# Mutating a minibinder against a jacalin-type lectin domain

The target is a jacalin-type lectin domain-containing protein from Poaceae.

Target sequence: MQSSVVKLGTWGGNGGVNHDITVAPQRLESITIRWGKIIDSISFTYRDRDKQLHTAGPWGGTGGEKDEPDKIILGPSEYITEVAWSVGPFKHKEVESCITSLKFVTNQATYGPFGYGVDSTHYSLPVLNNGSVVGMFARAGDYLDAIGFYVRPF

Starting binder sequence: DEDEEVFDFAAATSTKEAKKVFKILLRVTGKVSPEQLALLSPSVRKLFLKVMKEEAKKRAKKQ

Predicted structure:
């Protein structure tokens, strides 16, 4: 019998609309992020219990300070051991609260931080070697308003 | 919420569900943190705090 998954979230603002996944995630495989001063969008791929690949997102807008998004591809033995994010204003759009930075730490590397995290409150979710982050959910519109995480024990 | 292995920390409605979620979070993240508790409505937060106290007592008695 497969281990249960817990949704934790969301942290961030109340703008945008809710975005979620419909199939329970077991393993995160890739993350794609568009960002500038804040996080513009997120997309990810994950495997379910039957090892079928699913794509979520992109959730958010097409903005960002680079033409190409950043992509994280997790190796076969690589899993997330910490996620960090920040919540604060986006003054350009008079937004009081959105996701202003994001960082993924794995057993092999640190990816990010993406976004500047200006005037922001910083959060982290450590994940012990007994599990990992396997998916995400969010609020998003023209940018990433709020983020949540699926955590699964090994 | 799907029955099949997905629980929402912020949507727990019973002691049984909250206990299950708490045990998973202890295993994966090591604790239920103030940042996680801040996500909860007052009623859900009280439910988790009650479960956490009860589980701590049970674990102490087993020791």
């Amino acid at each position: 019998m497969q281990s249960s998954v817990v949704k934790l979230g969301t942290w961030g603002g109340n703008g945008g609309v809710n975005h979620d996944i419909t199939v329970a995630p077991q393993r995160l495989e890739s993350i794609t992020i568009r960002w500038g001063k804040i996080i513009d969008s997120i997309s990810f791929t994950y495997r379910d219990r039957d090892k079928q690949l699913h794509t979520a997102g992109p959730w958010g807008g097409t903005g960002g300070e680079k033409d190409e998004p950043d992509k994280i591809i997790l190796g076969p033995s690589e899993y997330i051991t910490e996620v960090a994010w920040s919540v604060g204003p986006f003054k350009h759009k008079e937004v009081e609260s959105c996701i202003t930075s994001l960082k993924f730490v794995t057993n092999q590397a640190t990816y990010g931080p993406f976004g500047y995290g200006v005037d922001s409150t910083h959060y982290s979710l450590p994940v012990l070697n007994n599990g990992s982050v396997v998916g995400m959910f969010a609020r998003a519109g023209d940018y990433l308003d709020a983020i949540g995480f699926y955590v699964r024990p090994f | 919420d799907e029955d099949e292995e997905v629980f929402d920390f912020a949507a727990a409605t019973s002691t049984k569900e909250a206990k299950k979620v708490f045990k998973i979070l202890l295993r994966v993240t090591g604790k239920v943190s103030p940042e996680q508790l801040a996500l909860l409505s007052p009623s859900v937060r009280k439910l988790f705090l009650k479960v956490m106290k009860e589980e701590a007592k049970k674990r102490a008695k087993k020791q």

All structures and outcomes here come from computational prediction, and none has been confirmed by experiment.

## p.Glu5Asp

Binder Glu5, in a loop, forms a backbone hydrogen bond with target Val5 and a salt bridge with target Arg49. Shortening it to aspartate is predicted to diminish binding, so the starting binder remains the parent sequence. Asp5 keeps the backbone bond and touches target Ser4, but the salt bridge is lost, probably because the carboxylate no longer reaches far enough.

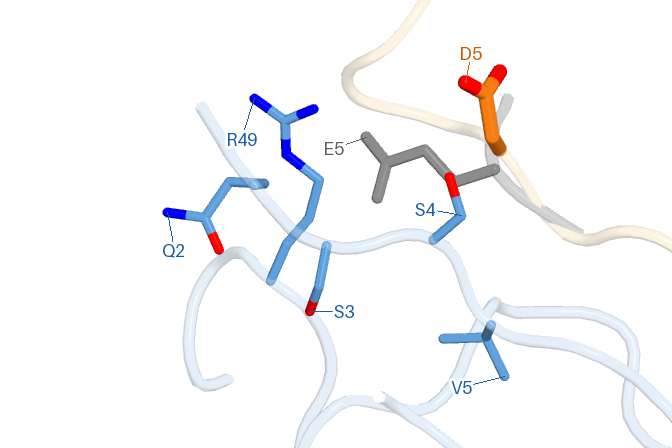
The p.Glu5Asp site, with the old side chain in gray, the new one in orange, and target residues including Ser4, Val5 and Arg49 in blue. Here and below, any dashes link polar atoms that lie close in one sampled model; the text follows the consensus of the predictions, so the two can differ.

## p.Phe7Tyr

Phe7, in the binder's strand, rests against target Ser4 and pairs through its backbone with target Val5 and Lys7. With tyrosine here the modelled interface improves, and this design becomes the parent sequence. Tyr7 keeps the same partners, while binder Val6 gains contact with target Val5. The strand may sit more snugly, although no contact explains what the added hydroxyl does.

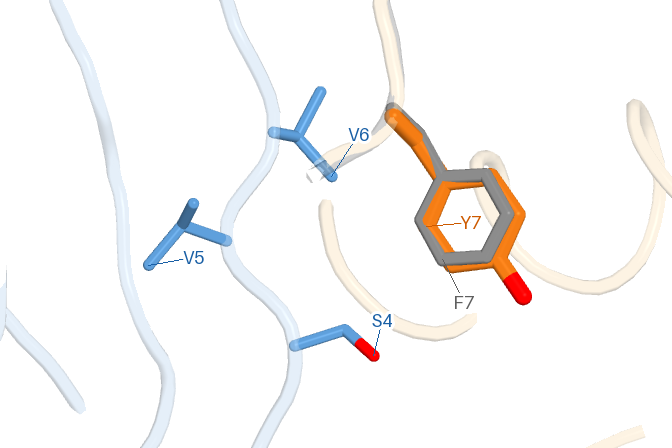
The p.Phe7Tyr mutation beside target Ser4, Val5 and Val6.

## p.Tyr7Leu and p.Val28Tyr

Binder Tyr7 lies along target Ser4, Val5 and Lys7. Val28, in the binder's first helix, nestles among target Gly131, Val151, Arg152 and Pro153 and bonds to the backbone of target Leu128. The double mutant is a far poorer predicted binder and is discarded. It cannot be placed reliably on the target. Tyrosine may be too bulky for the valine site, but loss of the ring at position 7 could also be responsible.

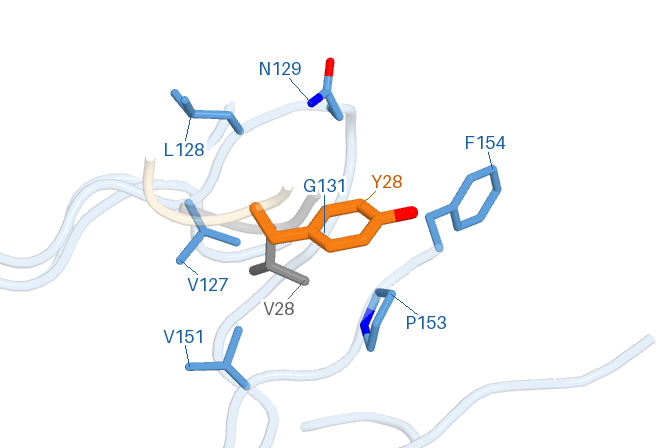
The p.Val28Tyr mutation among target Val127, Gly131, Val151 and Pro153.

## p.Thr29Met

Thr29, in the binder's first helix, touches target Leu125. Methionine is predicted to boost binding and joins Tyr7 in the parent sequence. Met29 reaches target Leu8 and Val127 as well as Leu125. Its long, flexible, nonpolar side chain probably covers this hydrophobic patch better, outweighing the loss of binder Glu35's contacts with target Trp11 and Tyr123.

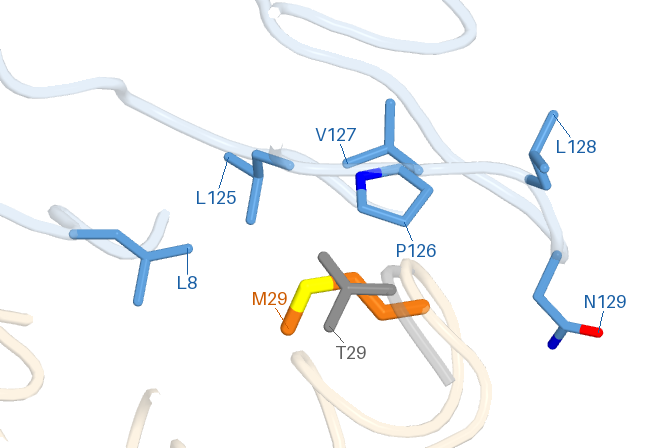
The p.Thr29Met mutation with target Leu8, Leu125 and Val127.

## p.Val28Ala and p.Leu39Thr

Binder Val28 now contacts target Val127, Gly131 and Val151 through Pro153, with a backbone bond to target Asn129. Leu39, in the binder's second helix, leans on target Trp11. The pair of mutations is predicted to be neutral and is not retained.

Ala28 keeps the contact with target Pro153 and shifts its backbone bond to target Leu128, while Thr39 touches target Gly9 and Trp11. Gains elsewhere, including a salt bridge from binder Asp8 to target Lys7, may offset alanine's smaller footprint.

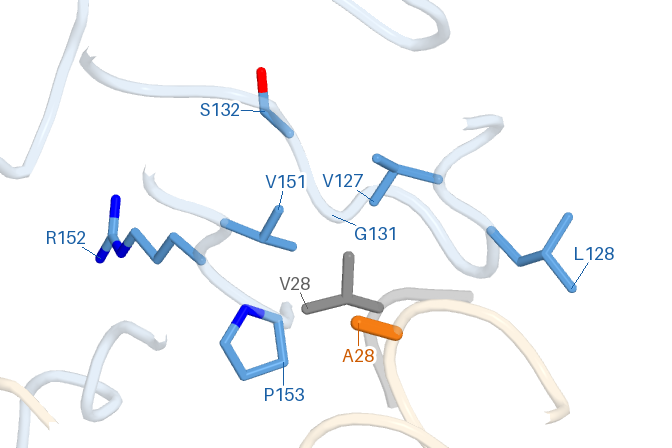
The p.Val28Ala mutation facing target Val127, Leu128, Val151 and Pro153.

## p.Phe9Ile

Phe9, in the loop after the binder's strand, shares a backbone hydrogen bond with target Lys7 and lies against target Leu8. Computed binding goes down sharply with isoleucine, and the parent sequence stands. Ile9 keeps both partners, yet binder Met29 loses target Leu8, and binder Val6 and Val28 lose target Val5 and Val151, respectively. The aromatic ring may support the surrounding interface in a way that a smaller, β-branched side chain cannot.

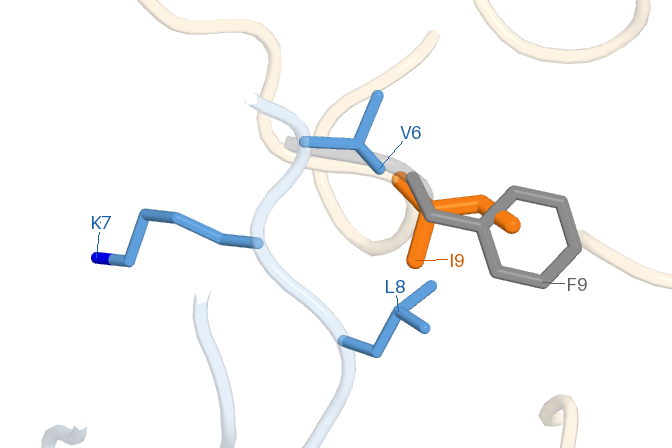
The p.Phe9Ile mutation alongside target Val6, Lys7 and Leu8.

## p.Ala38Ser

Ala38, in the binder's second helix, has no persistent partner on the target. Serine leaves computed binding essentially unchanged and is not adopted. Ser38 finds no lasting partner either, which probably explains why this small change matters so little.

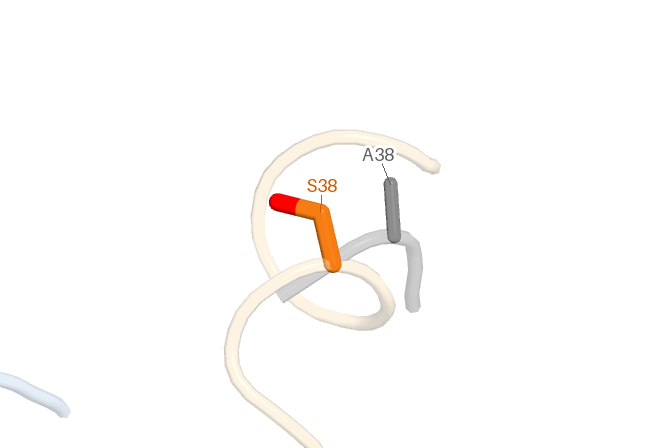
The p.Ala38Ser mutation, with no target residue near enough to be drawn.

## p.Val21Ala

Val21, in the binder's first helix, meets target Val6. Trimming it to alanine is predicted to be deleterious, so valine stays. Ala21 still touches target Val6, and binder Ile24 gains target Ser4. The likely cost is that a methyl group buries less nonpolar surface, even against the same partner.

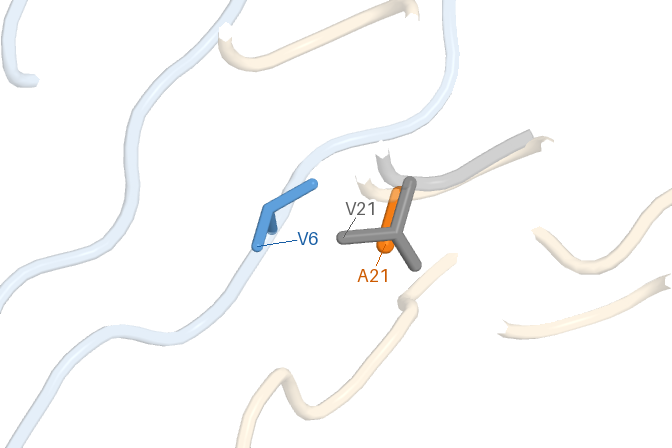
The p.Val21Ala mutation opposite target Val6.

## p.Asp8Leu

Asp8, in the binder's strand, lies against target Lys7. With leucine the modelled interface deteriorates severely, and the mutation is dropped. No dependable binding arrangement emerges, so new contacts cannot be assigned. An acidic side chain plausibly complements the lysine's positive charge, which leucine, though similar in shape, cannot do.

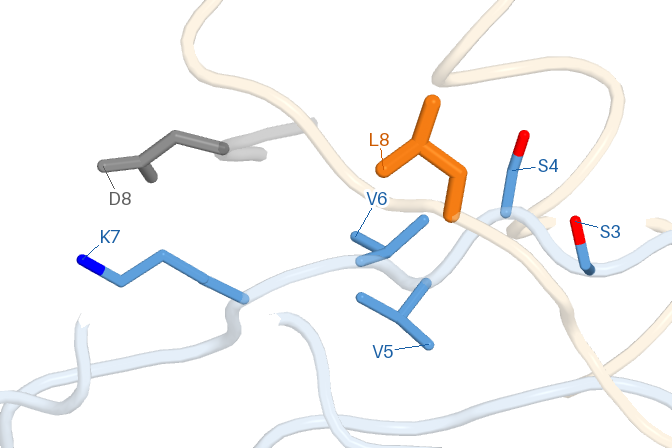
The p.Asp8Leu variant laid onto the earlier design's pose, beside target Ser3 through Lys7.

## p.Glu5Phe and p.Phe9Ile

In the current parent sequence, binder Glu5 bonds to the backbone of target Val5 and touches target Ala24, while binder Phe9 engages target Lys7 and Leu8. Together these mutations are predicted to diminish binding greatly, and neither is kept. The binder's position on the target becomes uncertain. Since p.Phe9Ile is very damaging alone, the result says little about phenylalanine at position 5, except that it offers no rescue.

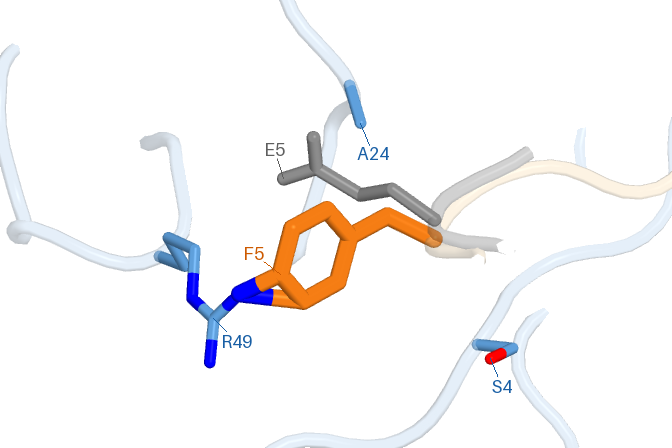
The p.Glu5Phe mutation near target Ser4, Ala24 and Arg49.

## p.Asp3Ser and p.Val28Gln

Binder Asp3, in the N-terminal loop, only grazes target Gln2 and Ser4, whereas binder Val28 occupies the site around target Val127, Val151 and Pro153. This design is a much poorer predicted binder and is set aside.

Ser3 makes no lasting contact. Gln28 hydrogen-bonds to the target backbone at Leu128 and Gly131 and still touches Pro153, but binder Val21 and Leu25 both lose target Val6. A longer polar side chain may displace the helix, although the mutations' effects cannot be separated.

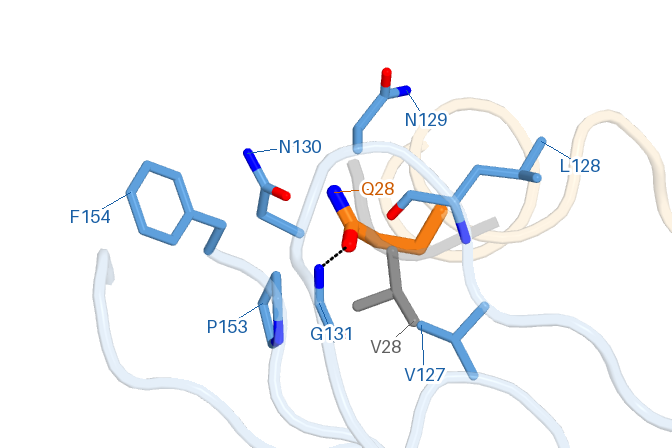
The p.Val28Gln mutation with target Val127 through Gly131, Pro153 and Phe154.

## p.Glu35Gln

Glu35, in the binder's second helix, makes no consistent target contact in the parent sequence. Exchanging its carboxylate for an amide is predicted to be neutral, and the parent is unchanged. Gln35 touches target Tyr123, but that contact apparently adds little by itself.

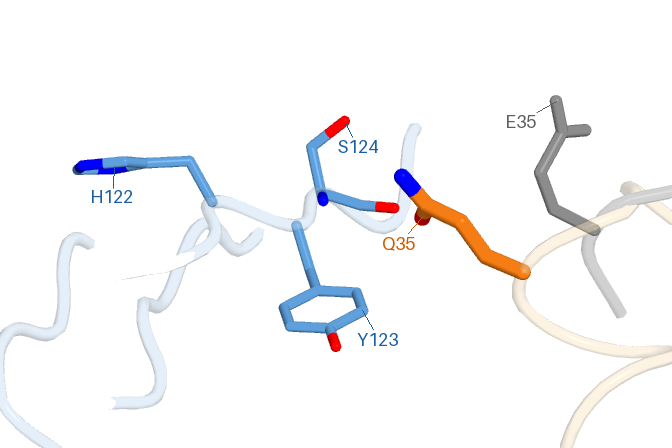
The p.Glu35Gln mutation beside target His122, Tyr123 and Ser124.

## p.Ile24Ala

Ile24, in the binder's first helix, spans target Val6 and Pro153. With alanine, computed binding goes down steeply, so isoleucine is retained. The prediction yields no trustworthy placement of the binder. Isoleucine probably acts as a hydrophobic bridge between the target's N- and C-terminal segments, a role for which alanine is too small.

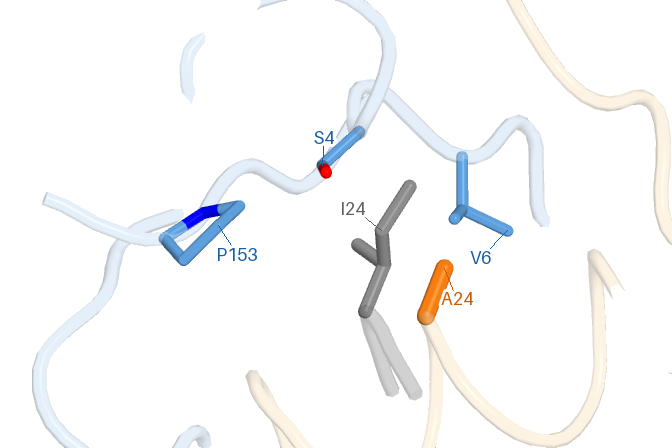
The p.Ile24Ala mutation with target Ser4, Val6 and Pro153.

## p.Asp3Leu and p.Glu4Ala

In the binder's N-terminal loop, Asp3 brushes target Gln2 and Ser4, and the backbone of Glu4 hydrogen-bonds to that serine. Replacing both acids is predicted to be strongly deleterious, and the design is abandoned. Ala4 preserves the bond, Leu3 has no regular partner, and binder Val28 loses target Gly131. These modest changes do not explain so large an effect, though the loss of negative charge may contribute.

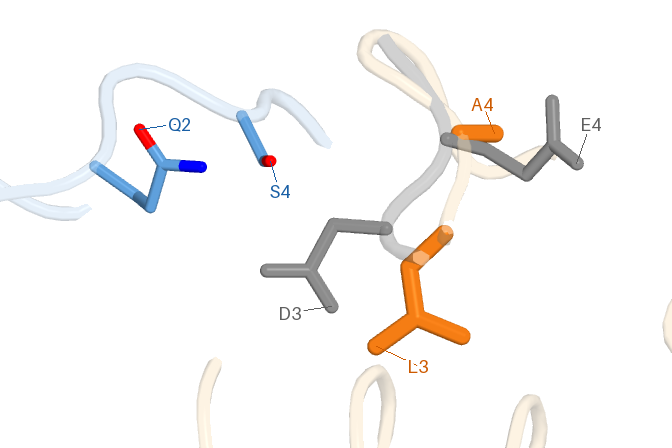
The p.Asp3Leu and p.Glu4Ala mutations near target Gln2 and Ser4.

## p.Glu4Lys and p.Phe9Tyr

These mutations flank the binder's strand, where Glu4 bonds to target Ser4 and Phe9 meets target Lys7 and Leu8. The modelled interface deteriorates, and neither is carried forward. Both new residues keep the old contacts. Binder Arg27 gains interactions with target Asn129, but binder Val21 and Leu25 part from target Val6. Either the charge reversal or the added hydroxyl could be altering how the helix sits.

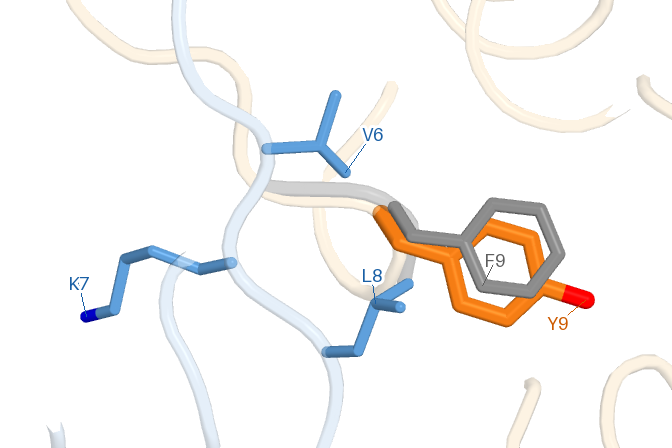
The p.Phe9Tyr mutation next to target Val6, Lys7 and Leu8.

## p.Glu5Lys and p.Leu25Val

Binder Glu5 contacts target Val5 and Ala24, and Leu25, in the binder's first helix, covers target Val6 and Leu8. The resulting design is a poorer predicted binder, leaving the parent sequence in place. Lys5 keeps its backbone bond but loses target Ala24, while Val25 loses target Leu8 and scarcely reaches target Val6. Reduced hydrophobic coverage and reversed charge are both plausible causes.

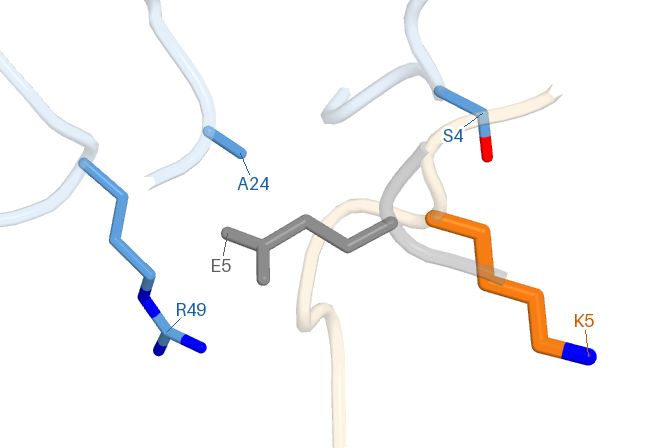
The p.Glu5Lys mutation with target Ser4, Ala24 and Arg49.

## p.Glu35Gln and p.Leu39Thr

In the binder's second helix, Glu35 lacks a stable partner and Leu39 rests on target Trp11. The combination is predicted to be beneficial and becomes the parent sequence. Gln35 touches target Tyr123 and hydrogen-bonds to the backbone of target Ser124, while Thr39 stays against target Trp11.

Alone, p.Glu35Gln is neutral and lacks this hydrogen bond. The smaller residue at position 39 may therefore let the helix settle where the amide can reach the target backbone.

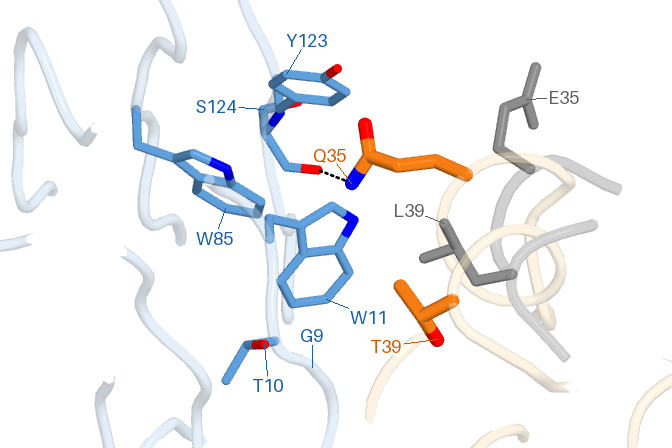
The p.Glu35Gln and p.Leu39Thr mutations with target Trp11, Tyr123 and Ser124.

## p.Glu4Leu

Binder Glu4 hydrogen-bonds through its backbone to target Ser4. Leucine is predicted to diminish binding and is not kept. Leu4 touches target Ser3, Val5, Ala24, Gln26 and Arg49, but the hydrogen bond disappears, binder Glu5 loses target Ala24, and binder Val6 loses target Val5. Leucine seems to gain its broader footprint at its neighbours' expense, while also removing a negative charge that may suit this region.

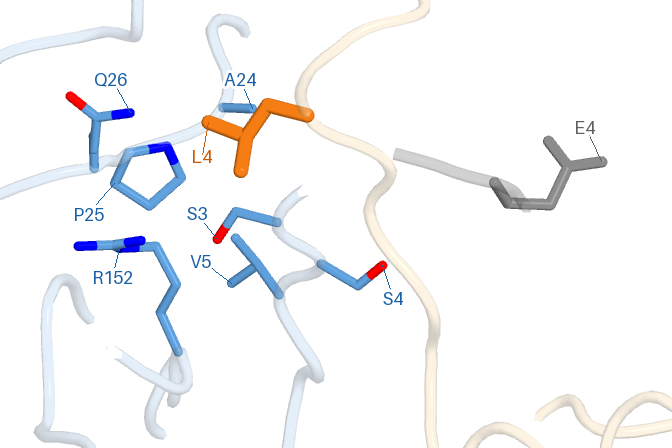
The p.Glu4Leu site, with the old binder laid onto the new pose, near target Ser4, Val5, Ala24 and Gln26.

## p.Val6Phe

Val6, in the binder's strand, fits against target Val5, Lys7 and Ala24. With phenylalanine the modelled interface deteriorates greatly, and the mutation is rejected. Phe6 leaves target Lys7 and spreads over target Val5, Thr22 through Pro25, and Tyr150. Meanwhile, binder residues 26 to 28 lose backbone bonds to target Asn129 and Asn130, though binder Val28 gains a bond to target Leu128. Accommodating the ring probably shifts the binder enough to disturb its helix contacts.

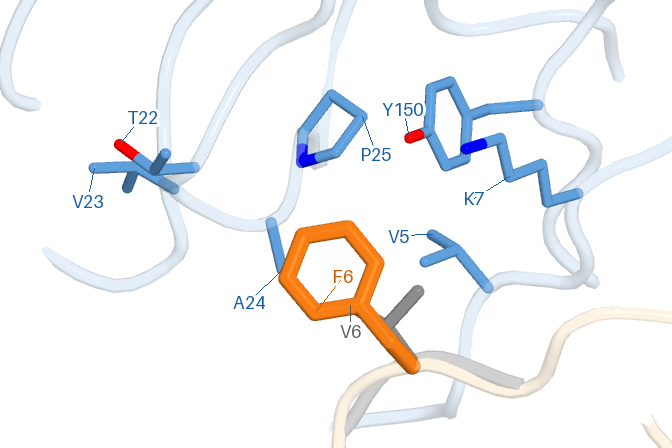
The p.Val6Phe mutation among target Val5, Lys7, Thr22 through Pro25, and Tyr150.

## The design with p.Phe7Tyr, p.Thr29Met, p.Glu35Gln and p.Leu39Thr

The best design overall carries these four mutations. It is a far better predicted binder than the starting sequence, and its interface is modelled with confidence.

Final binder sequence: DEDEEVYDFAAATSTKEAKKVFKILLRVMGKVSPQQLATLSPSVRKLFLKVMKEEAKKRAKKQ

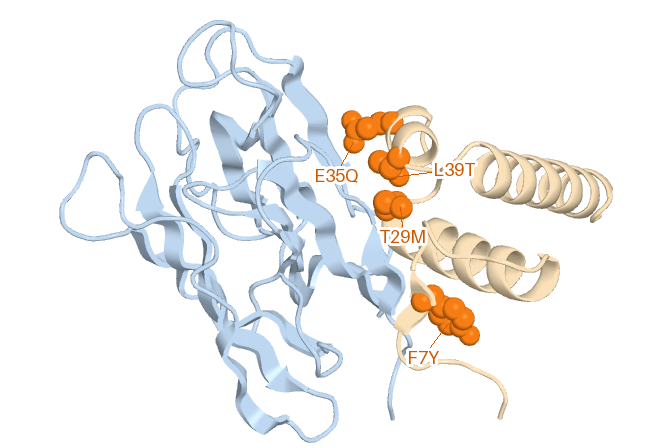
The final complex, with the target in pale blue, the binder in pale orange, and side chains that differ from the start as orange spheres.

## What the target wants from a binder

The predictions favor a binder strand that pairs with the target backbone at Val5 and Lys7. In and around this strand, they prefer compact valine at binder position 6, tyrosine at 7, aspartate at 8 and phenylalanine at 9. They also favor keeping the acidic residues at positions 3 to 5, although much of that evidence comes from paired mutations.

The first helix does best with substantial nonpolar side chains: binder Val21, Ile24 and Leu25 around target Val6, and binder Met29 against target Leu8, Leu125 and Val127. Binder position 28 appears to suit a small nonpolar residue whose backbone can bond to the target loop around Asn129, though it is never mutated alone. In the second helix, the predictions favor Gln35 and Thr39 together, the former facing target Tyr123 and Ser124 and the latter target Trp11.

The binder changes to avoid, by these predictions, are alanine at 21 or 24, phenylalanine at 6, leucine at 4 or 8, aspartate at 5, isoleucine at 9, and probably large or polar residues at 28. Added contacts appear most useful when the strand and first helix both stay seated.